Scientist: The target is a bacterial thioredoxin-like fold protein. Its sequence: MHITFVKKILANGEPCQKCADVEKQLVKSGNMGRISETLIADERDPDSAGMVLAKELEVQRAPFFVVDHENGEEKVYTVYFKFAKEVLGKESSSVDKGKETLNDNPDLDFI

The starting antibody Fv, numbered sequentially along each chain: VH: EVQLQQSGPVLVKPGASVKISCKASGYDFLDSAMHWVRQSNGKSLEWIGRIYPNLGLKSYKHNFKDKASLTVDKSSSTAYMELHSLTSEDSAVYYCARGSFGYWGQGTTLTVSS VL: QAVVTQESALTTSPGETVTLTCRSSTGAVTTGHFANWVQEKPDHLFTGLIAGTSYRVPGVPARFSGSLIGDKAALTITGAQTEDEAIYFCALYYNGLWVFGGGTKLTVL

Modelled complex:
Amino acid sequence: MHITFVKKILANGEPCQKCADVEKQLVKSGNMGRISETLIADERDPDSAGMVLAKELEVQRAPFFVVDHENGEEKVYTVYFKFAKEVLGKESSSVDKGKETLNDNPDLDFI
Amino acid sequence: EVQLQQSGPVLVKPGASVKISCKASGYDFLDSAMHWVRQSNGKSLEWIGRIYPNLGLKSYKHNFKDKASLTVDKSSSTAYMELHSLTSEDSAVYYCARGSFGYWGQGTTLTVSS
Amino acid sequence: QAVVTQESALTTSPGETVTLTCRSSTGAVTTGHFANWVQEKPDHLFTGLIAGTSYRVPGVPARFSGSLIGDKAALTITGAQTEDEAIYFCALYYNGLWVFGGGTKLTVL
């Protein structure tokens, strides 16, 4: 399983805050090591690797994850909570059976 | 410090092929596209194409699609351009440039002479 | 296909402000053309100045700025210096392809 994490740099050269928050959560949960590679979608450069991948996959939001499974299936996640639940699995014992709530992070950054 | 070190000048006969190298250092080779550009007759620049080292994706200007072939060697952080079926019109200085054209190689002079 | 046009030559003096322009044959230049500016100094020394219309490449002096002016991309040198004598190329992005202009020879006297 190969996991690509795509982060955005804004047209003014500043990092995307939502991308920074998601990366911080990956580090805090001990899951950053599960990321196979990180690509930058730099709005100043249409040829940045993340911008090209986003255009090819028709992804309009950042951050996003691309998960390539060994059977050849590829899945794109634009919602961190869904990626964490489906790919990372339950990392915290505080996740209860009857109430899997959305992460508090808003998922509204557009590319 | 970002550096792009190109292979040395080449003199070949018409009809030959040549492979020009561009060794990158001082940045993560997989994070940026590598462009190829040529300068003919002293002044004009032509964009030939680009390759994404990480994704392996390639794009060429239409008139170079059958002339140039772009590849990379990830382990050595080296980009390559192979030029085919050379004619005297292909004589030029060829450059690699890192994405957004911020950093350029020193150039490789190609002379095609009978 | 698209033709990118620049002034062939401009002359300025040290301390003056000079603006180089970059025009597209397809219409107005927009941020979607991601205008890039590159400097060529003697012996084929190429360095990038501006990317994405207005982003200054790290290490480039603050006197260089990029913008859109009217229907063209522009490189402005505020307080030109003698070492700014060079050839300046712009490049515009067209749906996956780059096109360079013919270059502007800037003379600083």

Where is the site?

Colleague: It centres on the target's Arg44, Asp45, Pro46 and Asp47 loop, flanked by a strand, a helix and another loop. Every structure and binding effect here is computed, not measured. Residues I mention without a chain belong to the target.

Scientist: The first step is heavy-chain Y52I with light-chain F34Y+Y93W+Y94D. Heavy-chain Tyr52 hydrogen-bonds to Asp47, while light-chain Phe34 and Tyr93 rest against Pro46. Is affinity expected to increase?

Colleague: Yes, a large increase is expected, making this the incumbent. Heavy-chain Ile52 gives up those bonds and packs against Ala49 and Val52. Light-chain Tyr34 and Trp93 keep their predecessors' contacts, and light-chain Asp94 makes none. Better nonpolar fit may explain it, but no change is isolated.

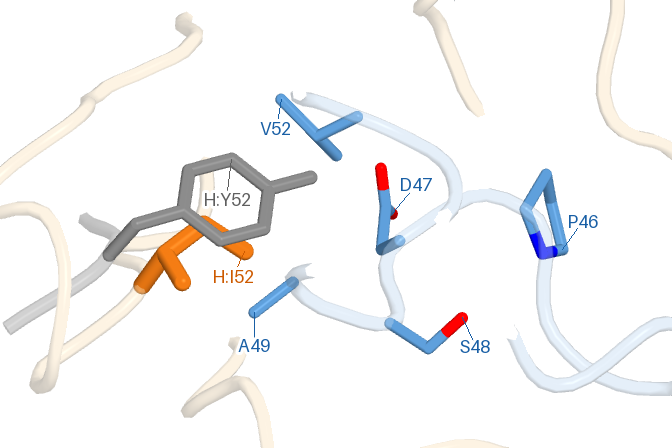
Heavy-chain Y52I near Asp47, Ala49 and Val52, with the old side chain gray, the new orange and target residues blue. Dashes in these pictures mark polar contacts in a single prediction; only those that persist from model to model count as bonds in the text.

Scientist: Take heavy-chain R50Y+L57I with light-chain Y34K. Heavy-chain Arg50 forms a salt bridge with Asp47, and light-chain Tyr34 covers Arg44 and Pro46. Would this improve our hit?

Colleague: No, a large setback is predicted, with no reliable pose. Losing both the charge pair and the ring is a plausible cause.

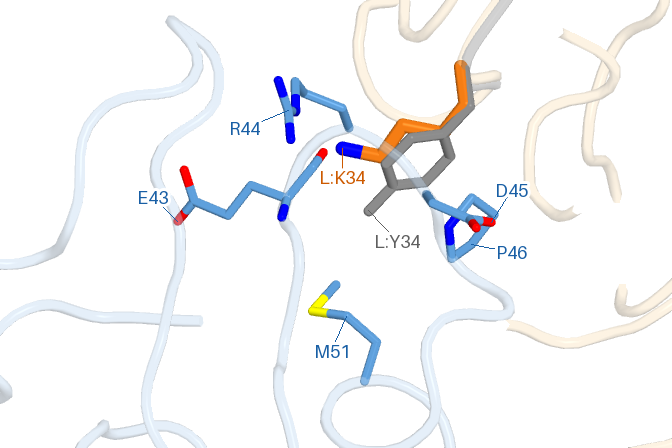
Light-chain Y34K near Arg44 and Pro46, overlaid on the incumbent's pose.

Scientist: Heavy-chain Ile52 touches Ala49 and Val52, and light-chain Gly96 grazes Lys55. Tighter or looser after heavy-chain I52D with light-chain Y34F+W93Y+G96F?

Colleague: Much looser, as modelled. Heavy-chain Asp52 loses Ala49, though light-chain Phe96 meets Lys55 and the smaller rings keep their partners. A carboxylate probably suits that nonpolar patch poorly.

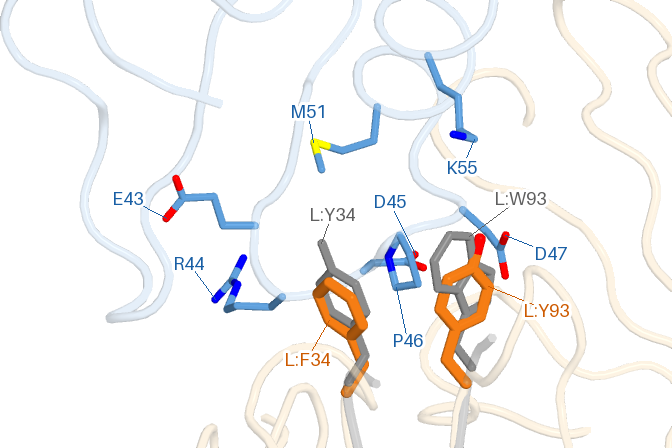
Light-chain Y34F+W93Y near Arg44 and Pro46.

Scientist: Light-chain Trp98 touches Pro46 and hydrogen-bonds to Asp47; heavy-chain Gly99 skirts Asp45. What would you anticipate from heavy-chain I52L+L55V+G99D with light-chain W98R?

Colleague: A steep predicted decline. Light-chain Arg98 pairs with Asp45 and Asp47 but leaves Pro46, and heavy-chain Val55 loses Ala49. Heavy-chain Asp99 sits near Asp45, where repulsion is likely.

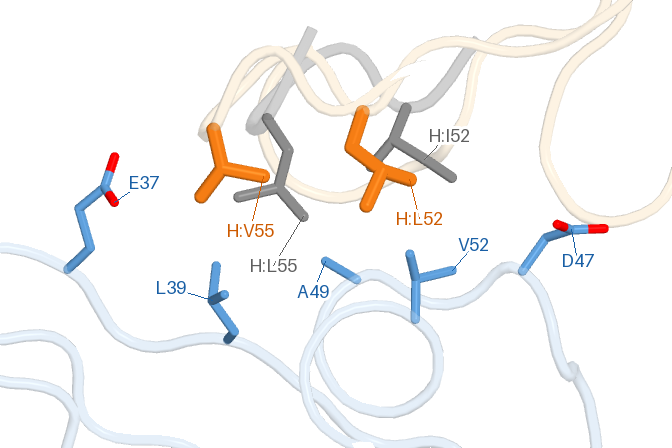
Heavy-chain I52L+L55V near Leu39, Ala49 and Val52.

Scientist: Of heavy-chain G56N+G99S+S100T with light-chain D94H, only heavy-chain Gly99 and Ser100 start out brushing the target, around Asp45. Does this favour binding?

Colleague: Little effect either way is predicted, so the incumbent stays. Heavy-chain Ser99 hydrogen-bonds to Asp45 and heavy-chain Thr100 leans on it, without evident benefit.

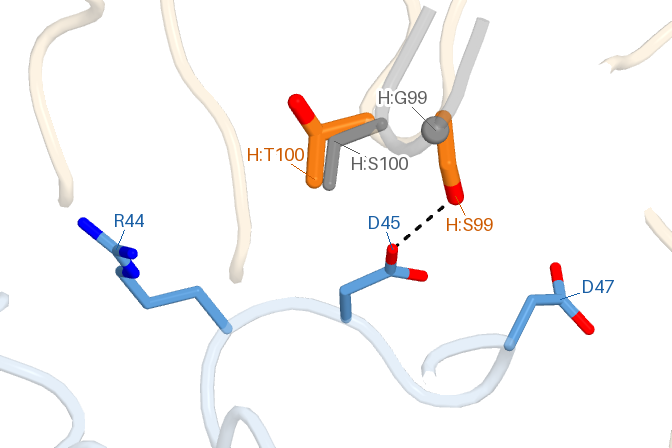
Heavy-chain G99S+S100T near Arg44 and Asp45.

Scientist: Heavy-chain Asn54 grazes Glu37 and Leu39, and light-chain Gly96 grazes Lys55. Describe the predicted affinity after heavy-chain N54Q+G56N with light-chain G96D.

Colleague: Predicted affinity rises, and this becomes the incumbent. The longer heavy-chain Gln54 reaches Thr38's backbone with a hydrogen bond and packs against Leu39. Light-chain Asp96 forms a salt bridge with Lys55. Either could help, while heavy-chain Asn56 makes no lasting contact.

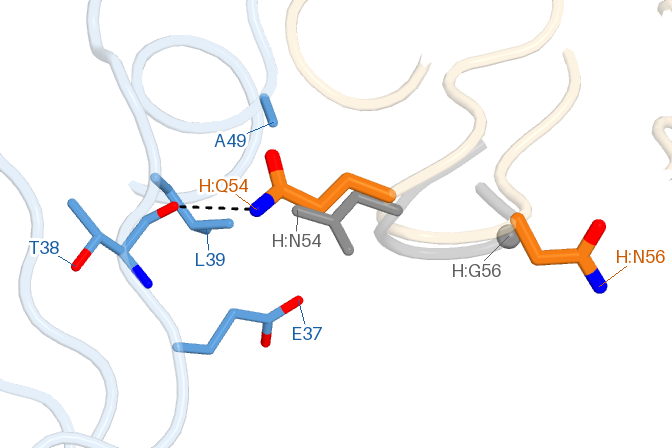
Heavy-chain N54Q+G56N near Glu37, Thr38 and Leu39.

Scientist: Heavy-chain R50H with light-chain Y34R+G52E+W98R replaces residues holding Arg44, Pro46 and Asp47. Is an increase in affinity expected?

Colleague: No, a large decrease is expected, and no dependable pose emerges. Removing two rings and the salt bridge probably leaves the central loop unsupported.

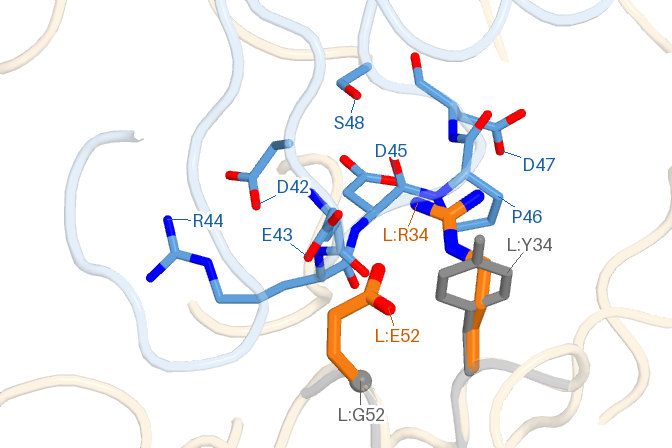
Light-chain Y34R+G52E near Arg44 and Pro46, overlaid on the incumbent's pose.

Scientist: Light-chain Tyr55 lies against Asn12, Gly13 and Arg44, hydrogen-bonding to that arginine. Would heavy-chain A33L+L57V with light-chain Y34R+Y55F improve our hit?

Colleague: No, the prediction is a major setback, with an uncertain pose. Phenylalanine lacks the bonding hydroxyl, but light-chain Tyr34 goes too, so the cause is unresolved.

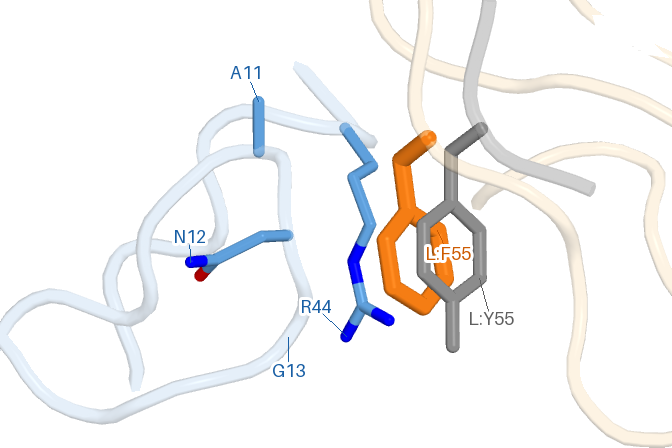
Light-chain Y55F near Asn12, Gly13 and Arg44.

Scientist: Heavy-chain His35 touches Asp47, heavy-chain Leu55 touches Leu39 and Ala49, and light-chain Trp93 covers Pro46. Tighter or looser after heavy-chain H35K+L55I with light-chain G52Q+W93V?

Colleague: Looser, in the model. Heavy-chain Lys35 pairs with Asp45 and Asp47, and light-chain Gln52 meets Arg44. However, heavy-chain Ile55 and light-chain Val93 hardly reach their partners, so lost packing may outweigh the new salt bridges.

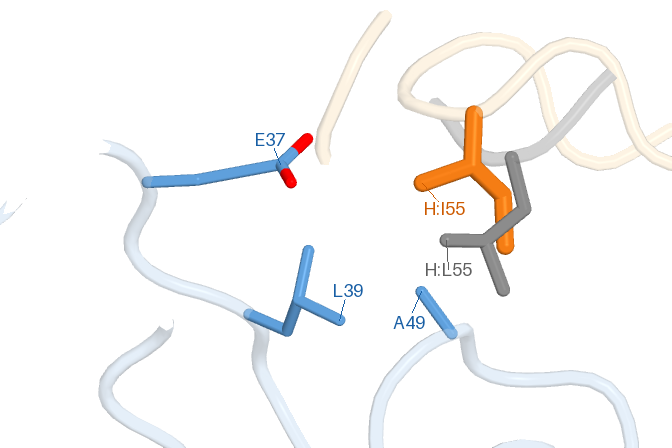
Heavy-chain L55I near Leu39 and Ala49.

Scientist: Heavy-chain Ser100 hydrogen-bonds to Arg44's backbone, and both light-chain tyrosines, 34 and 55, touch Arg44. What would you anticipate from heavy-chain S100L with light-chain Y34V+G52D+Y55L?

Colleague: A sharp predicted decline. Heavy-chain Leu100 meets Asp45 instead, light-chain Val34 keeps only Pro46, and light-chain Leu55 loses contact. Arg44 is left largely bare, which probably matters.

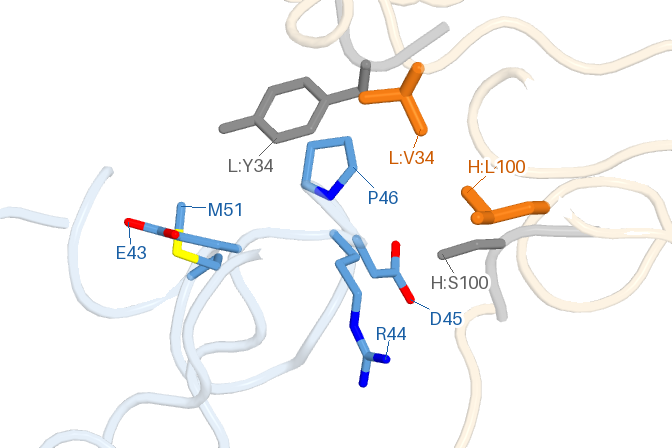
Light-chain Y34V and heavy-chain S100L near Arg44, Asp45 and Pro46.

Scientist: In heavy-chain P53I+S100T with light-chain H33N, only the serine has a steady contact, with Arg44. Does this favour binding or disfavour it?

Colleague: Neither, the prediction suggests, so the incumbent stays. Heavy-chain Thr100 trades that backbone bond for packing against Asp45, and the others stay clear. Threonine again seems tolerated.

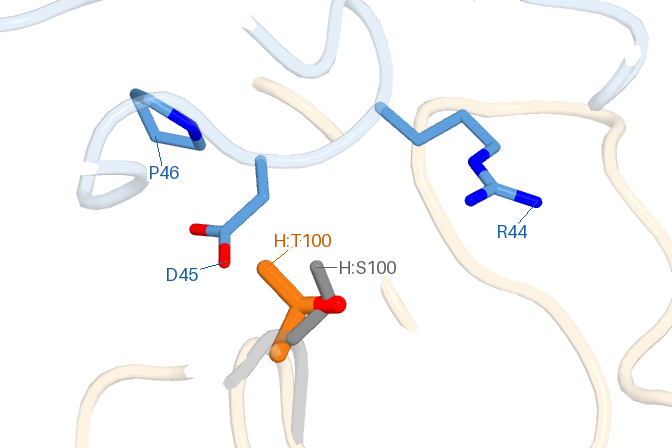
Heavy-chain S100T near Arg44 and Asp45.

Scientist: Heavy-chain G99N with light-chain Y34D+Y55L+W93T replaces three rings around Arg44 and Pro46. What happens to predicted affinity?

Colleague: Predicted affinity falls steeply, with no trustworthy pose. These smaller side chains probably cannot replace the rings' broad surfaces.

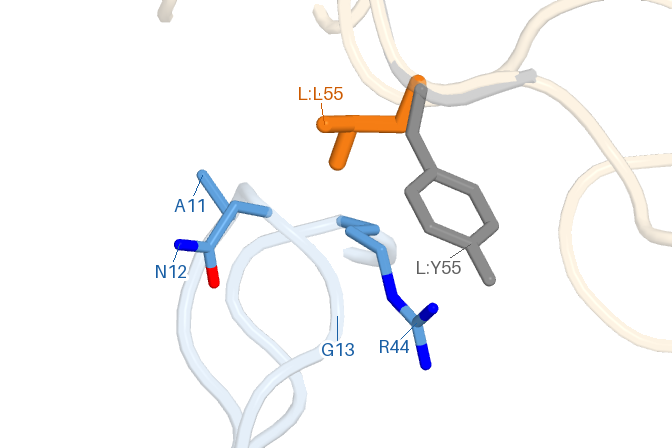
Light-chain Y55L near Asn12, Gly13 and Arg44, overlaid on the incumbent's pose.

Scientist: Heavy-chain Gln54 bonds to Thr38, and heavy-chain Leu55 touches Leu39 and Ala49. Is heavy-chain Q54L+L55I+G99Y with light-chain Y34K expected to increase affinity?

Colleague: No, a large drop is expected. Heavy-chain Leu54 cannot make that bond, and heavy-chain Ile55 disengages. Light-chain Lys34 leaves Arg44 for Glu43's backbone. Heavy-chain Tyr99 bonds to Arg44, apparently without compensating.

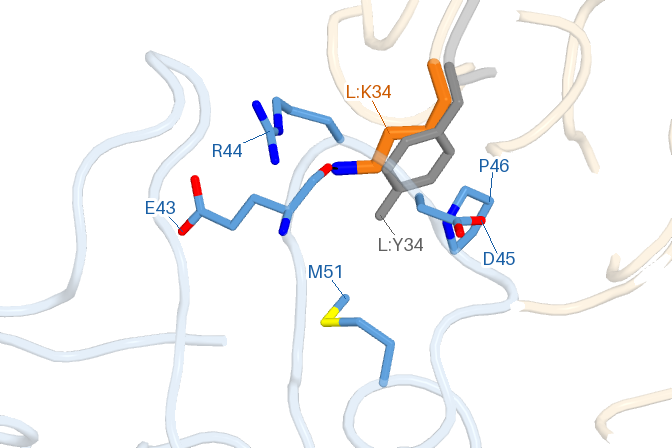
Light-chain Y34K near Glu43, Arg44 and Pro46.

Scientist: Heavy-chain A33I+S100G with light-chain Y55W+W93Y alters positions facing Arg44, Pro46 and Asp47. Would it improve our hit?

Colleague: No, a big setback is predicted. Heavy-chain Ile33 meets Asp47, but heavy-chain Gly100 loses the backbone bond. Light-chain Trp55 retains only packing against Arg44, hinting that aromatic character alone is insufficient there.

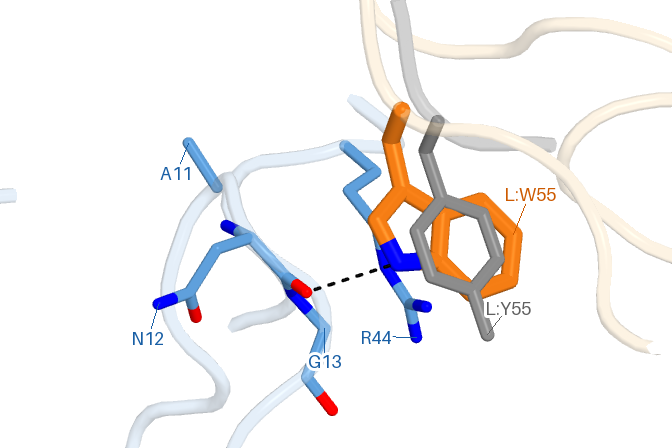
Light-chain Y55W near Asn12, Gly13 and Arg44.

Scientist: Heavy-chain Arg50 pairs with Asp47, and light-chain Asp96 with Lys55. Tighter or looser after heavy-chain R50T+S100N with light-chain D96W?

Colleague: Far looser, by prediction. Heavy-chain Thr50 still touches Asp47, and light-chain Trp96 lies against Val52 and Lys55. Both salt bridges vanish, and packing seems a poor substitute.

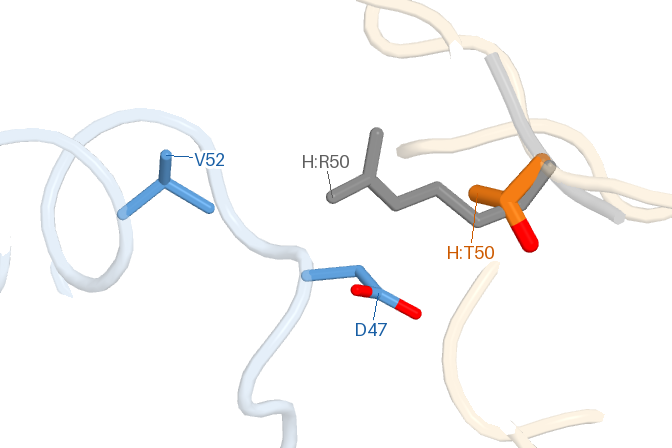
Heavy-chain R50T near Asp47 and Val52.

Scientist: Heavy-chain G99H with light-chain Y34V+Y55H changes a glycine beside Asp45 and the tyrosines on Arg44. What would you anticipate?

Colleague: A large computed decline. Heavy-chain His99 bonds to Asp45, but light-chain Val34 loses Arg44, and light-chain His55 keeps only packing against it. Reduced coverage is again a likely cause.

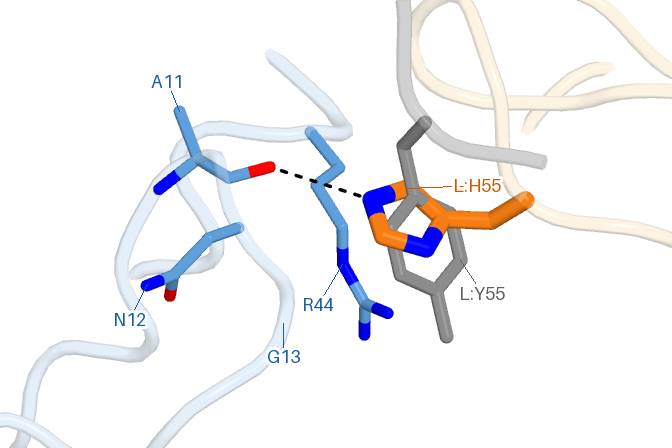
Light-chain Y55H near Asn12, Gly13 and Arg44.

Scientist: Heavy-chain R50H+I52V+Q54V with light-chain G52S alters residues touching Asp47, Ala49, Val52 and Thr38. Does it favour binding?

Colleague: It is predicted to disfavour it strongly. Heavy-chain His50 offers Asp47 a hydrogen bond in place of the salt bridge, and heavy-chain Val54 loses Thr38. Those losses may dominate, since heavy-chain Val52 keeps its partners.

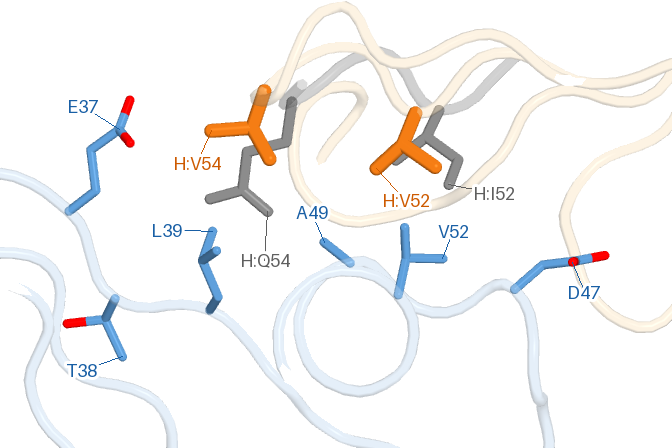
Heavy-chain I52V+Q54V near Thr38, Leu39, Ala49 and Val52.

Scientist: Heavy-chain L55S+L57Y+S100F changes positions touching Leu39, Ala49 and Arg44. How does predicted affinity respond?

Colleague: Predicted affinity falls sharply. Heavy-chain Ser55 and Tyr57 make no steady contact, and heavy-chain Phe100 packs against Arg44 without the backbone bond. Light-chain Asp96 also leaves Lys55 and nears Asp47, suggesting an unfavourable shift.

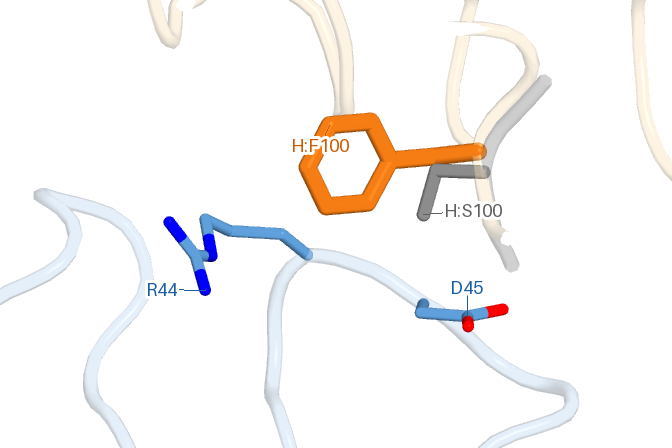
Heavy-chain S100F near Arg44 and Asp45.

Scientist: Which design comes out best?

Colleague: The step-six incumbent, carrying heavy-chain Y52I+N54Q+G56N and light-chain F34Y+Y93W+Y94D+G96D. It is predicted to bind far better than the start, with a confidently modelled interface. Its sequence: VH: EVQLQQSGPVLVKPGASVKISCKASGYDFLDSAMHWVRQSNGKSLEWIGRIIPQLNLKSYKHNFKDKASLTVDKSSSTAYMELHSLTSEDSAVYYCARGSFGYWGQGTTLTVSS VL: QAVVTQESALTTSPGETVTLTCRSSTGAVTTGHYANWVQEKPDHLFTGLIAGTSYRVPGVPARFSGSLIGDKAALTITGAQTEDEAIYFCALWDNDLWVFGGGTKLTVL

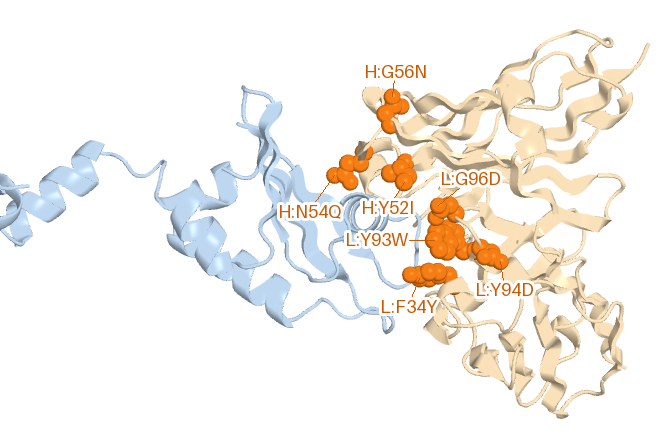
The final complex, target pale blue and binder pale orange, with changed side chains as orange spheres.

Scientist: What does this target want from a binder?

Colleague: The changes came in groups, so individual roles are inferred. The predictions favour aromatic cover for Arg44 and Pro46, from light-chain Tyr34, Tyr55, Trp93 and Trp98. They favour opposite charges in two places: heavy-chain Arg50 at Asp47 and light-chain Asp96 at Lys55. Nonpolar heavy-chain Ile52 and Leu55 suit Leu39, Ala49 and Val52, while heavy-chain Gln54 supplies a hydrogen bond to Thr38's backbone. Heavy-chain position 100 suits serine or threonine.

They disfavour shrinking those rings, removing the two salt bridges, trading packing for extra charge pairs, and placing acids beside Asp45 or the nonpolar patch.